A minibinder against a 2'-5' RNA ligase family protein

The starting design is an 82-residue minibinder that lays its fourth strand and its helix against a 2'-5' RNA ligase family protein from Nakamurella sp. A5-74. Every structure and effect described here comes from computational prediction, not measurement.

Target sequence: MTVGVVAWPDIELSRAVTAIWRAVADAGCPSLVGTVQIPHLSFVVADSFNGDAVARACGAVPREPIQIDAVTIGVFPGGIVHLGIRPTTALLEEHRRVQAAAAPYLVEPWPYFAPDEWTPHITIAMGLDSDQVSRAVSATLTSLPLSGHLVRGGIEDGDTGHRILLQ

Starting binder sequence: MEVFEDYKNLDDPKKKVEVNGNVAKVYVFPNKKDPGSYIALIVLYDKDDPDDPIYAPAMYKDKEEAERYVDEYVELFEREYG

Folding the sequences together gives this model.
């Protein structure tokens, strides 16, 4: 069970990510399409935290809309394929702010989201074996580059999709 | 986005809001797969691609909480696209 502080892309970019999720399913890979997941970028992930306390500490996330560019495809350990987001100053500064605000309340924070450890990303698929990783990368290649803005944010339960909107 | 089959025959939304051609429809209905819980559903239509909406479901144990979430979403939608 996991909870995150996330931001969601604008409608156009979210639709583009969802289209990639459909292409991954069509390639025979596990896909996030049809689940409670929606396209998002996570600033914080932990096993748990007090959502109301974190919401009060963070305020709006992002504080201002942040332009993002999806410019690479990456693979994390555990068979996770993702869109790599250019780590602009604005994005990294917001990440540091949100992490600092949430830090007192986190239970078992996930290390890939810690300051200096973070690779900004939007997940494409999870739990893939090596053949599926190859297919998911191939299914994603022609969609890049993508651009848009992070415009809204919330606290999101990864298993249920339960959301608390920030600000 | 793949549409859950239960979403293809939705009644009138709890709220519908349109800003600059973008539309959000929000719903709250009982979760057939987990009786006693509720689905809060947001359906987003992009002005440039209205035939391919995004479906954003979430599961809530409390109907009133689900309703507050979708009402808050509508307010934020108006702010962000107004």
């Amino acid at each position: 069970m996991t909870v995150g502080v996330v931001a969601w892309p604008d409608i156009e970019l979210s639709r583009a990510v969802t289209a990639i999720w459909r292409a991954v399913a069509d390639a025979g890979c596990p896909s996030l399409v049809g689940t409670v997941q929606i396209p998002h970028l996570s600033f914080v992930v932990a096993d748990s935290f007090n959502g109301d306390a974190v919401a009060r500490a963070c305020g709006a996330v992002p504080r201002e809309p942040i332009q993002i560019d999806a410019v690479t495809i990456g693979v994390f350990p555990g068979g996770i394929v993702h869109l790599g987001i250019r780590p602009t100053t604005a994005l990294l500064e917001e990440h540091r702010r949100v992490q600092a605000a949430a830090a007192p309340y986190l239970v078992e924070p996930w290390p890939y989201f810690a300051p200096d450890e973070w690779t900004p990303h939007i997940t494409i698929a999870m739990g893939l074996d090596s053949d599926q990783v190859s297919r998911a990368v191939s299914a994603t290649l022609t969609s890049l580059p993508l651009s848009g803005h992070l415009v809204r944010g919330g606290i999101e339960d990864g298993d249920t999709g339960h959301r608390i909107l920030l600000q | 986005m793949e549409v859950f089959e239960d979403y293809k025959n939705l009644d009138d939304p709890k709220k519908k809001v349109e800003v600059n051609g973008n539309v959000a429809k929000v719903y709250v209905f009982p979760n057939k797969k987990d009786p006693g819980s509720y689905i809060a559903l947001i359906v987003l239509y992009d002005k440039d691609d209205p035939d391919d909406p995004i479906y954003a479901p979430a599961m809530y144990k409390d109907k009133e909480e689900a309703e507050r979430y979708v009402d808050e979403y509508v307010e934020l939608f108006e702010r962000e696209y107004g």

Binder residues 57 to 60, on that strand, run beside target Thr160 to Arg163 and hydrogen-bond to the backbone there. From the binder's helix, Glu65 meets target His162, while Tyr69, Tyr73 and Leu76 cover target Leu165. Binder loops reach target Ile11, Arg15 and Gly34. Each step mutates the best design so far, which is replaced only when a variant scores above it.

The first step, p.Glu2Ile, scores level with the start. The glutamate, in the binder's N-terminal loop, only grazes target Gly34, and isoleucine finds no lasting partner.

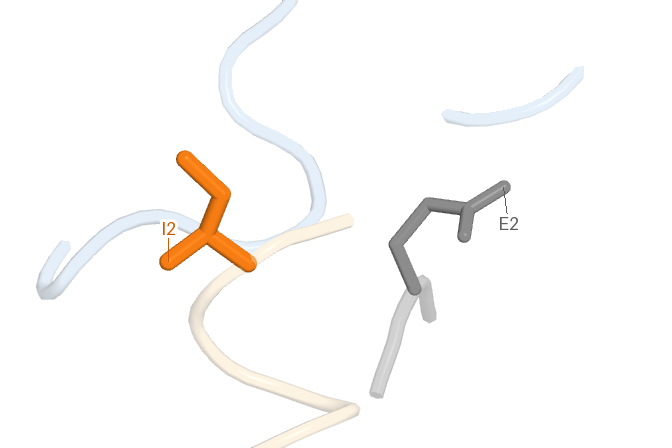
Overlay for p.Glu2Ile, with the old side chain gray and the new one orange; target residues, blue in close-ups, are too distant to appear. The close-ups each come from a single predicted structure, whose polar contacts are dashed; the text follows the consensus of the predictions, so the two can differ.

In the helix, p.Tyr69Leu is expected to hurt greatly. The tyrosine lies against target Arg163 and Leu165, and with leucine the binder cannot be placed reliably. A shorter, branched side chain may be unable to replace the ring's broad face.

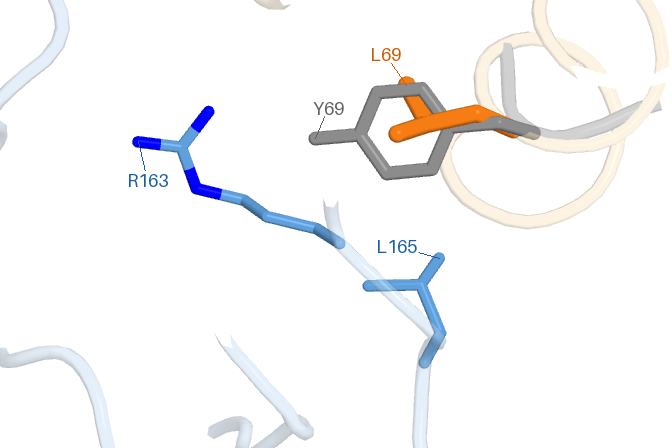
The p.Tyr69Leu variant laid onto the earlier pose, with target Arg163 and Leu165.

At the N-terminus, p.Met1Tyr makes no appreciable difference. Tyrosine reaches target Val33 where methionine has no stable contact, but binder Phe4 loses target Thr35.

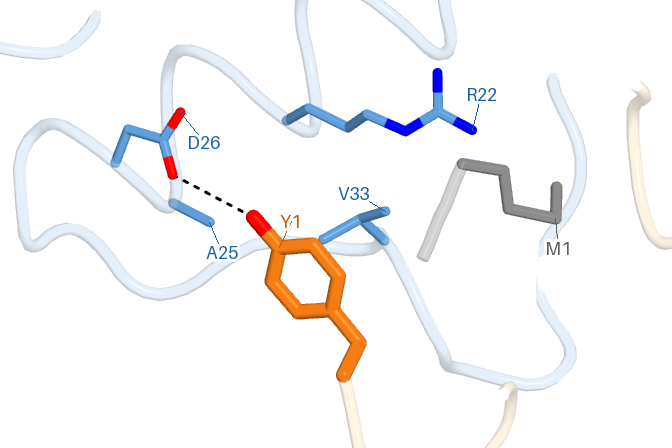
Overlay for p.Met1Tyr, with target Arg22, Ala25, Asp26 and Val33.

The strand mutation p.Ala56Glu scores above the start and is carried forward. Glutamate keeps alanine's contact with target Ile38 and adds a salt bridge to target Arg152. That charge pairing plausibly explains the gain, although other contacts also move: binder Asp52 switches its salt bridge from target Arg22 to Arg15.

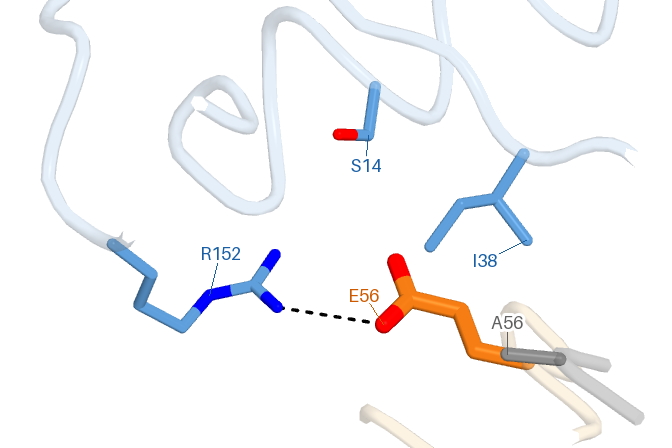
The site of p.Ala56Glu, with target Ser14, Ile38 and Arg152.

Together, p.Val3Asn and p.Pro57Lys are expected to hurt, and both are dropped. In the loop, asparagine gives up valine's contact with target Gly34. On the strand, lysine keeps proline's backbone hydrogen bond to target Arg163 and touches target Val36, while elsewhere binder Asn22 leaves target Ile11. Neither mutation can be blamed alone.

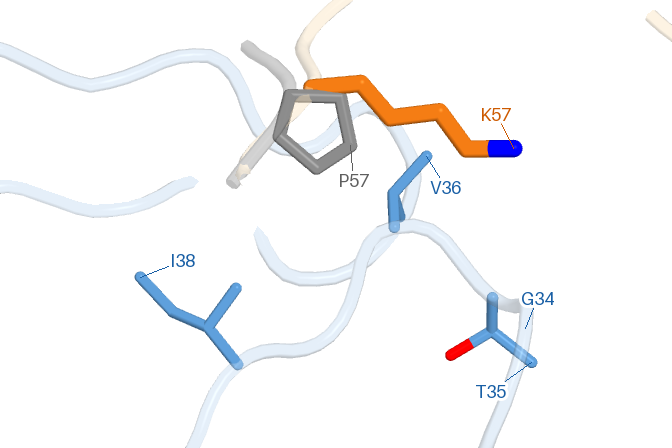
The site of p.Pro57Lys, with target Gly34, Thr35, Val36 and Ile38.

With p.Glu65Asp, the variant scores below the best design so far. Glutamate extends from the helix to touch and hydrogen-bond with target His162, whereas aspartate holds no contact. Since the charge is the same, the likely cause is the reach lost with one methylene group.

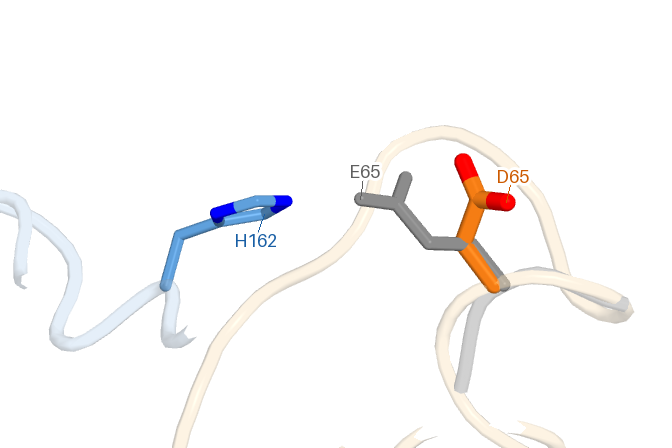
The site of p.Glu65Asp, with target His162.

Next, p.Tyr69Asn is expected to hurt. The small polar amide only skims target Arg163, Ile164 and Leu165, and binder Tyr73 loses its hydrogen bond to target Arg152. This again suggests a need for the ring's surface, though the contacts do not explain why asparagine costs less than leucine.

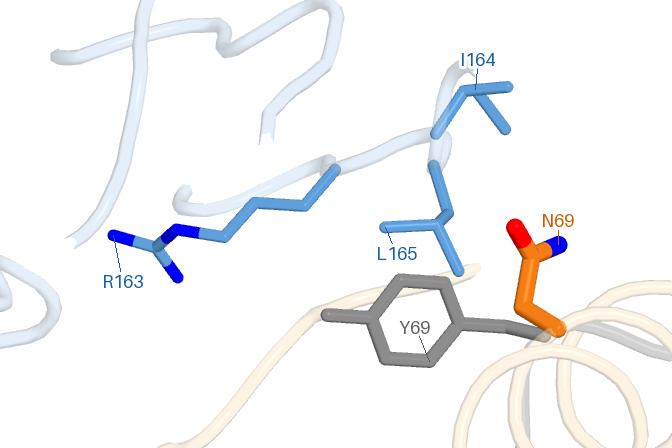
The site of p.Tyr69Asn, with target Arg163, Ile164 and Leu165.

Back on the strand, p.Met59Phe is expected to help, and it joins Glu56 in the best design so far. Both side chains touch target Val36, and the backbone hydrogen bond to target Gly161 persists. The ring rests against Gly161, where methionine leans on target Thr160. Glycine leaves its backbone exposed, which may suit a flat, rigid neighbor better than a flexible one.

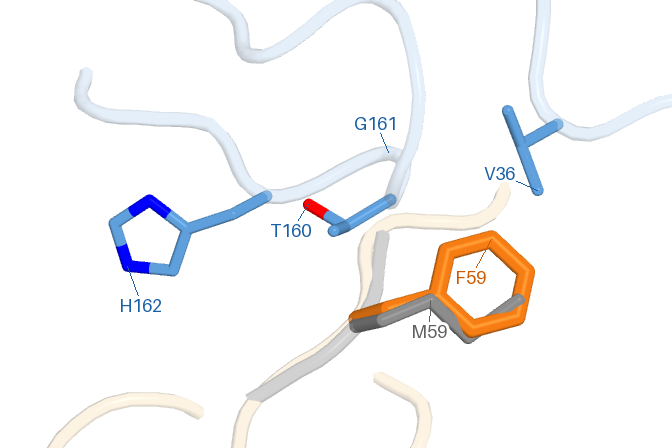
The site of p.Met59Phe, with target Val36, Thr160, Gly161 and His162.

The mutation p.Glu2Lys comes out neutral and is not kept. Glutamate merely brushes target Val33 and Gly34, while lysine hydrogen-bonds to the backbone of the first and lies against the second. Extra contacts evidently need not improve a design.

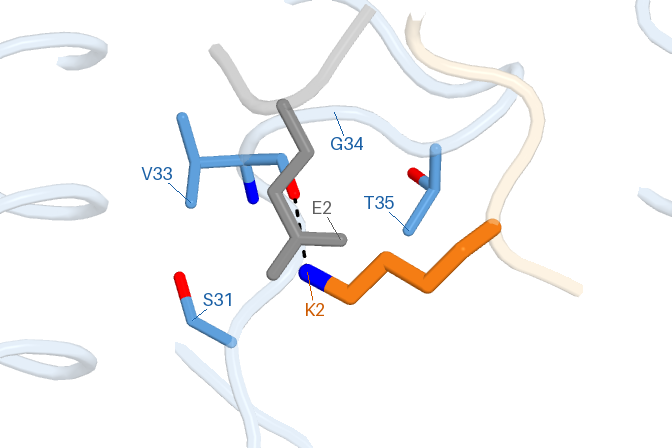
Overlay for p.Glu2Lys, with target Ser31, Val33, Gly34 and Thr35.

The pair p.Tyr60Trp and p.Tyr69Trp scores far below the best design so far. Binder residue 60 loses its hydrogen bond to the backbone of target Arg163 and moves from target His162 toward Ile164 and Leu165. Binder residue 69 trades target Arg163 for Trp8, Ile38 and Arg152, and the whole binder shifts. The larger rings may not fit the original arrangement, but their effects cannot be separated.

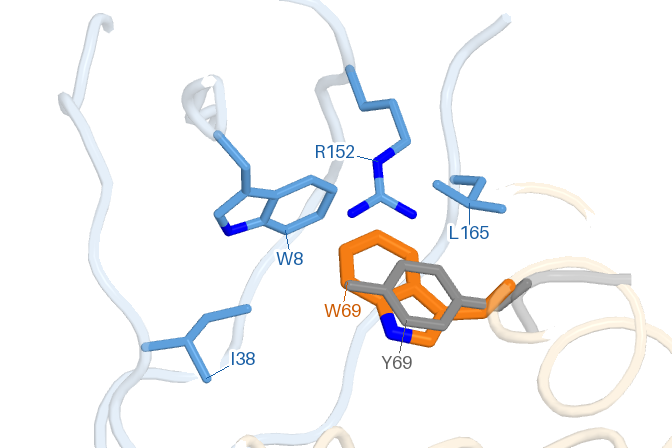
Overlay for p.Tyr69Trp, with target Trp8, Ile38, Arg152 and Leu165.

The following step, p.Phe59Arg, is expected to hurt. Arginine makes only glancing contact with target Thr160 and His162, losing both the packing against target Val36 and Gly161 and the backbone hydrogen bond. With phenylalanine ahead of both methionine and arginine, this site appears to prefer a nonpolar, flat side chain.

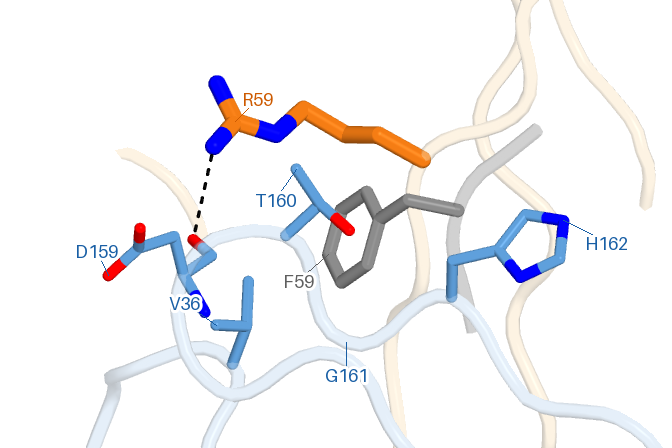
The site of p.Phe59Arg, with target Val36 and Asp159 to His162.

In the N-terminal loop, p.Glu2Thr leaves the prediction essentially unchanged. Threonine lacks even glutamate's faint contact with target Val33 and Gly34, suggesting that this contact contributes little.

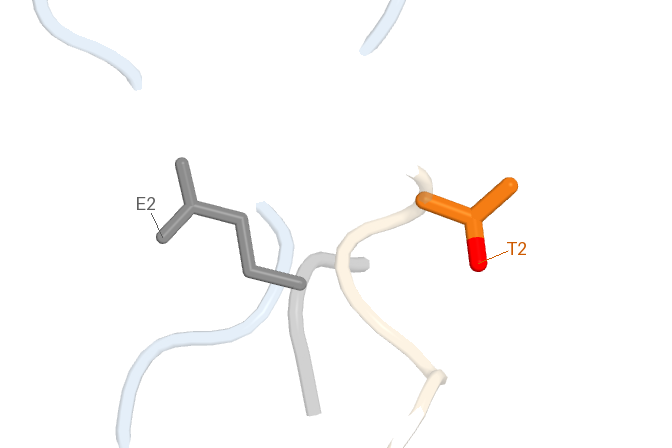
Overlay for p.Glu2Thr, with no target residue near enough to draw.

Combining p.Glu2Phe with p.Ala58Ile is expected to hurt severely. No dependable pose emerges, so the new contacts are unknown. Binder Ala58 sits against target Arg163, where a bulky branched residue might crowd the strand. The tolerance of binder position 2 also points toward the isoleucine, but neither mutation is tested alone.

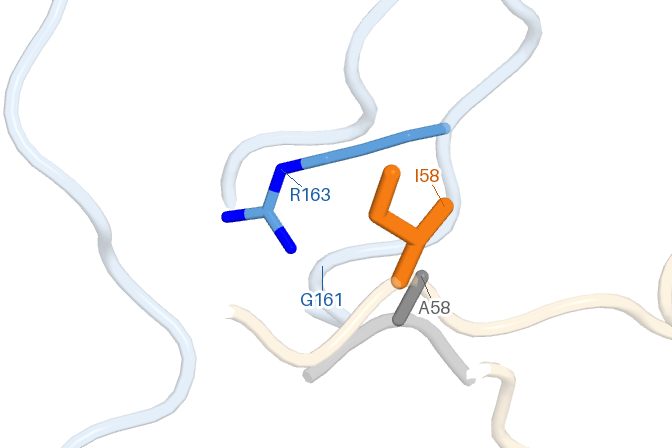
The site of p.Ala58Ile, with target Gly161 and Arg163.

Near the end of the helix, p.Arg79Gln scores on a par with the best design so far and is set aside. Arginine hydrogen-bonds to target Gln167 and glutamine has no regular partner, so that bond seems dispensable.

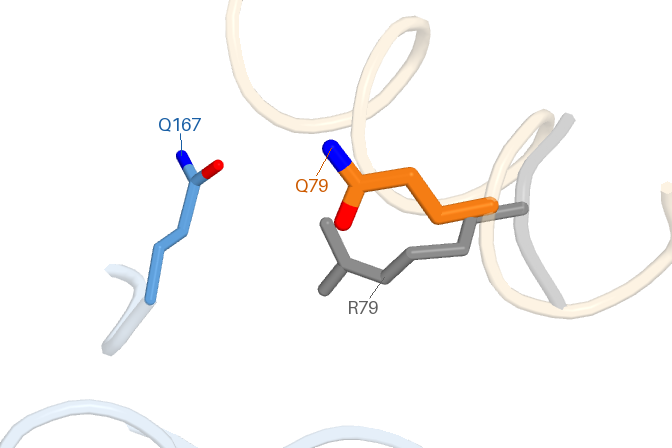
The site of p.Arg79Gln, with target Gln167.

The pair p.Ala58Ser and p.Glu80Val scores above the best design so far, and both are carried forward. Serine, still small, preserves the strand's contact with target Arg163 and adds a hydrogen bond to it. In the helix, valine settles against target Val151, replacing a glutamate that by now only grazes target Val151 and Arg152. The gain could come from the polar bond, the nonpolar contact or both.

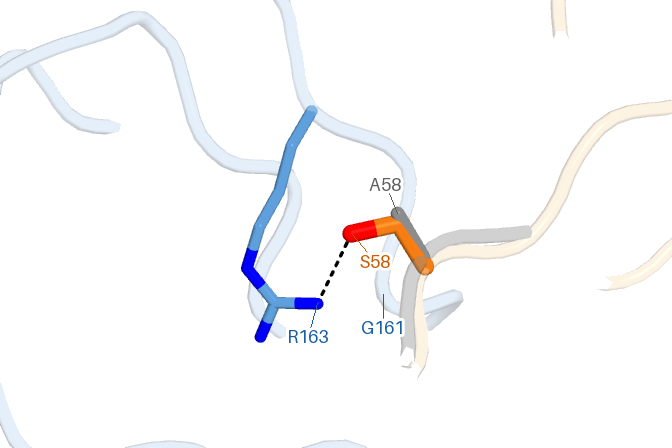
The site of p.Ala58Ser, with target Gly161 and Arg163.

The loop mutation p.Asp46Leu is expected neither to help nor to hurt, so aspartate stays. Both residues touch target Ile11 and Glu12. Leucine removes a negative charge near that glutamate, but the repulsion may be weak to begin with, perhaps screened by water.

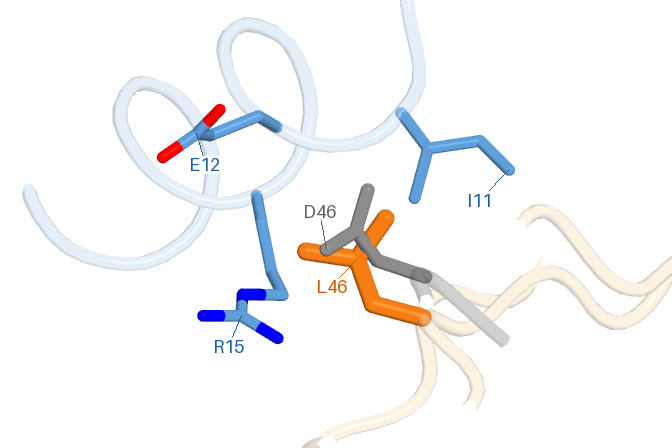
The site of p.Asp46Leu, with target Ile11, Glu12 and Arg15.

With p.Tyr73Phe, the design scores about the same, and tyrosine is retained. The ring stays against target Arg152 but loses the hydrogen bond to it, along with the contact with target Leu165. The hydroxyl appears optional at this helix position.

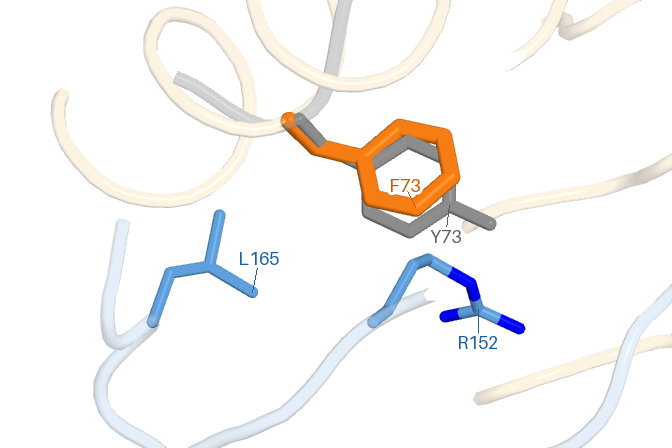
The site of p.Tyr73Phe, with target Arg152 and Leu165.

The helix mutation p.Glu72Gln has no clear effect and is not adopted. Acid and amide alike only brush target Leu165 and Gln167, so the charge probably matters little here.

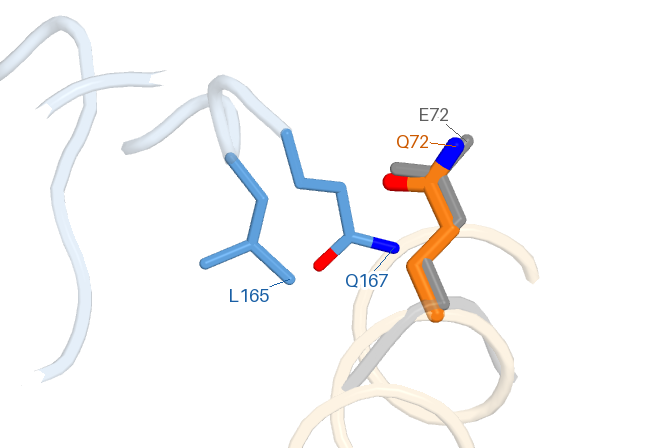
The site of p.Glu72Gln, with target Leu165 and Gln167.

The best design overall carries p.Ala56Glu, p.Ala58Ser, p.Met59Phe and p.Glu80Val. It scores far above the start, and its interface is predicted with confidence.

Final binder sequence: MEVFEDYKNLDDPKKKVEVNGNVAKVYVFPNKKDPGSYIALIVLYDKDDPDDPIYEPSFYKDKEEAERYVDEYVELFERVYG

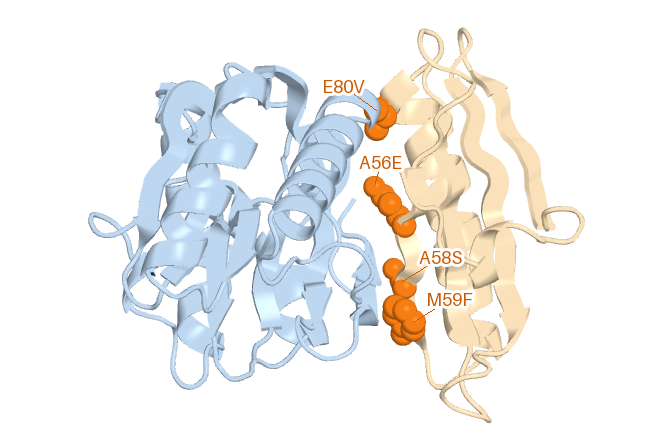
The final complex, with the target pale blue, the binder pale orange and the side chains that differ from the start as orange spheres.

Against this target, the predictions favor a binder whose strand and helix fit closely along target Gly161 to Leu165 and the nearby Arg152. On the binder's strand, they favor glutamate at 56 to pair with target Arg152 and a nonpolar ring at 59 against target Val36 and Gly161. A small residue probably suits binder position 58, where serine is favored in combination with valine at 80. Binder Pro57 and Tyr60 hydrogen-bond with target Arg163 and seem worth keeping, although each is changed only as part of a pair. On the helix, the predictions favor the full reach of glutamate at 65 toward target His162, and tyrosine at 69 across target Arg163 to Leu165.

They disfavor shortening binder Glu65, replacing Tyr69 with leucine or asparagine, placing arginine at 59, installing tryptophans at both 60 and 69, and probably adding bulk at 58. The single mutations tried at binder positions 1, 2, 46, 72, 73 and 79 are expected to change little, even where they make or break a hydrogen bond.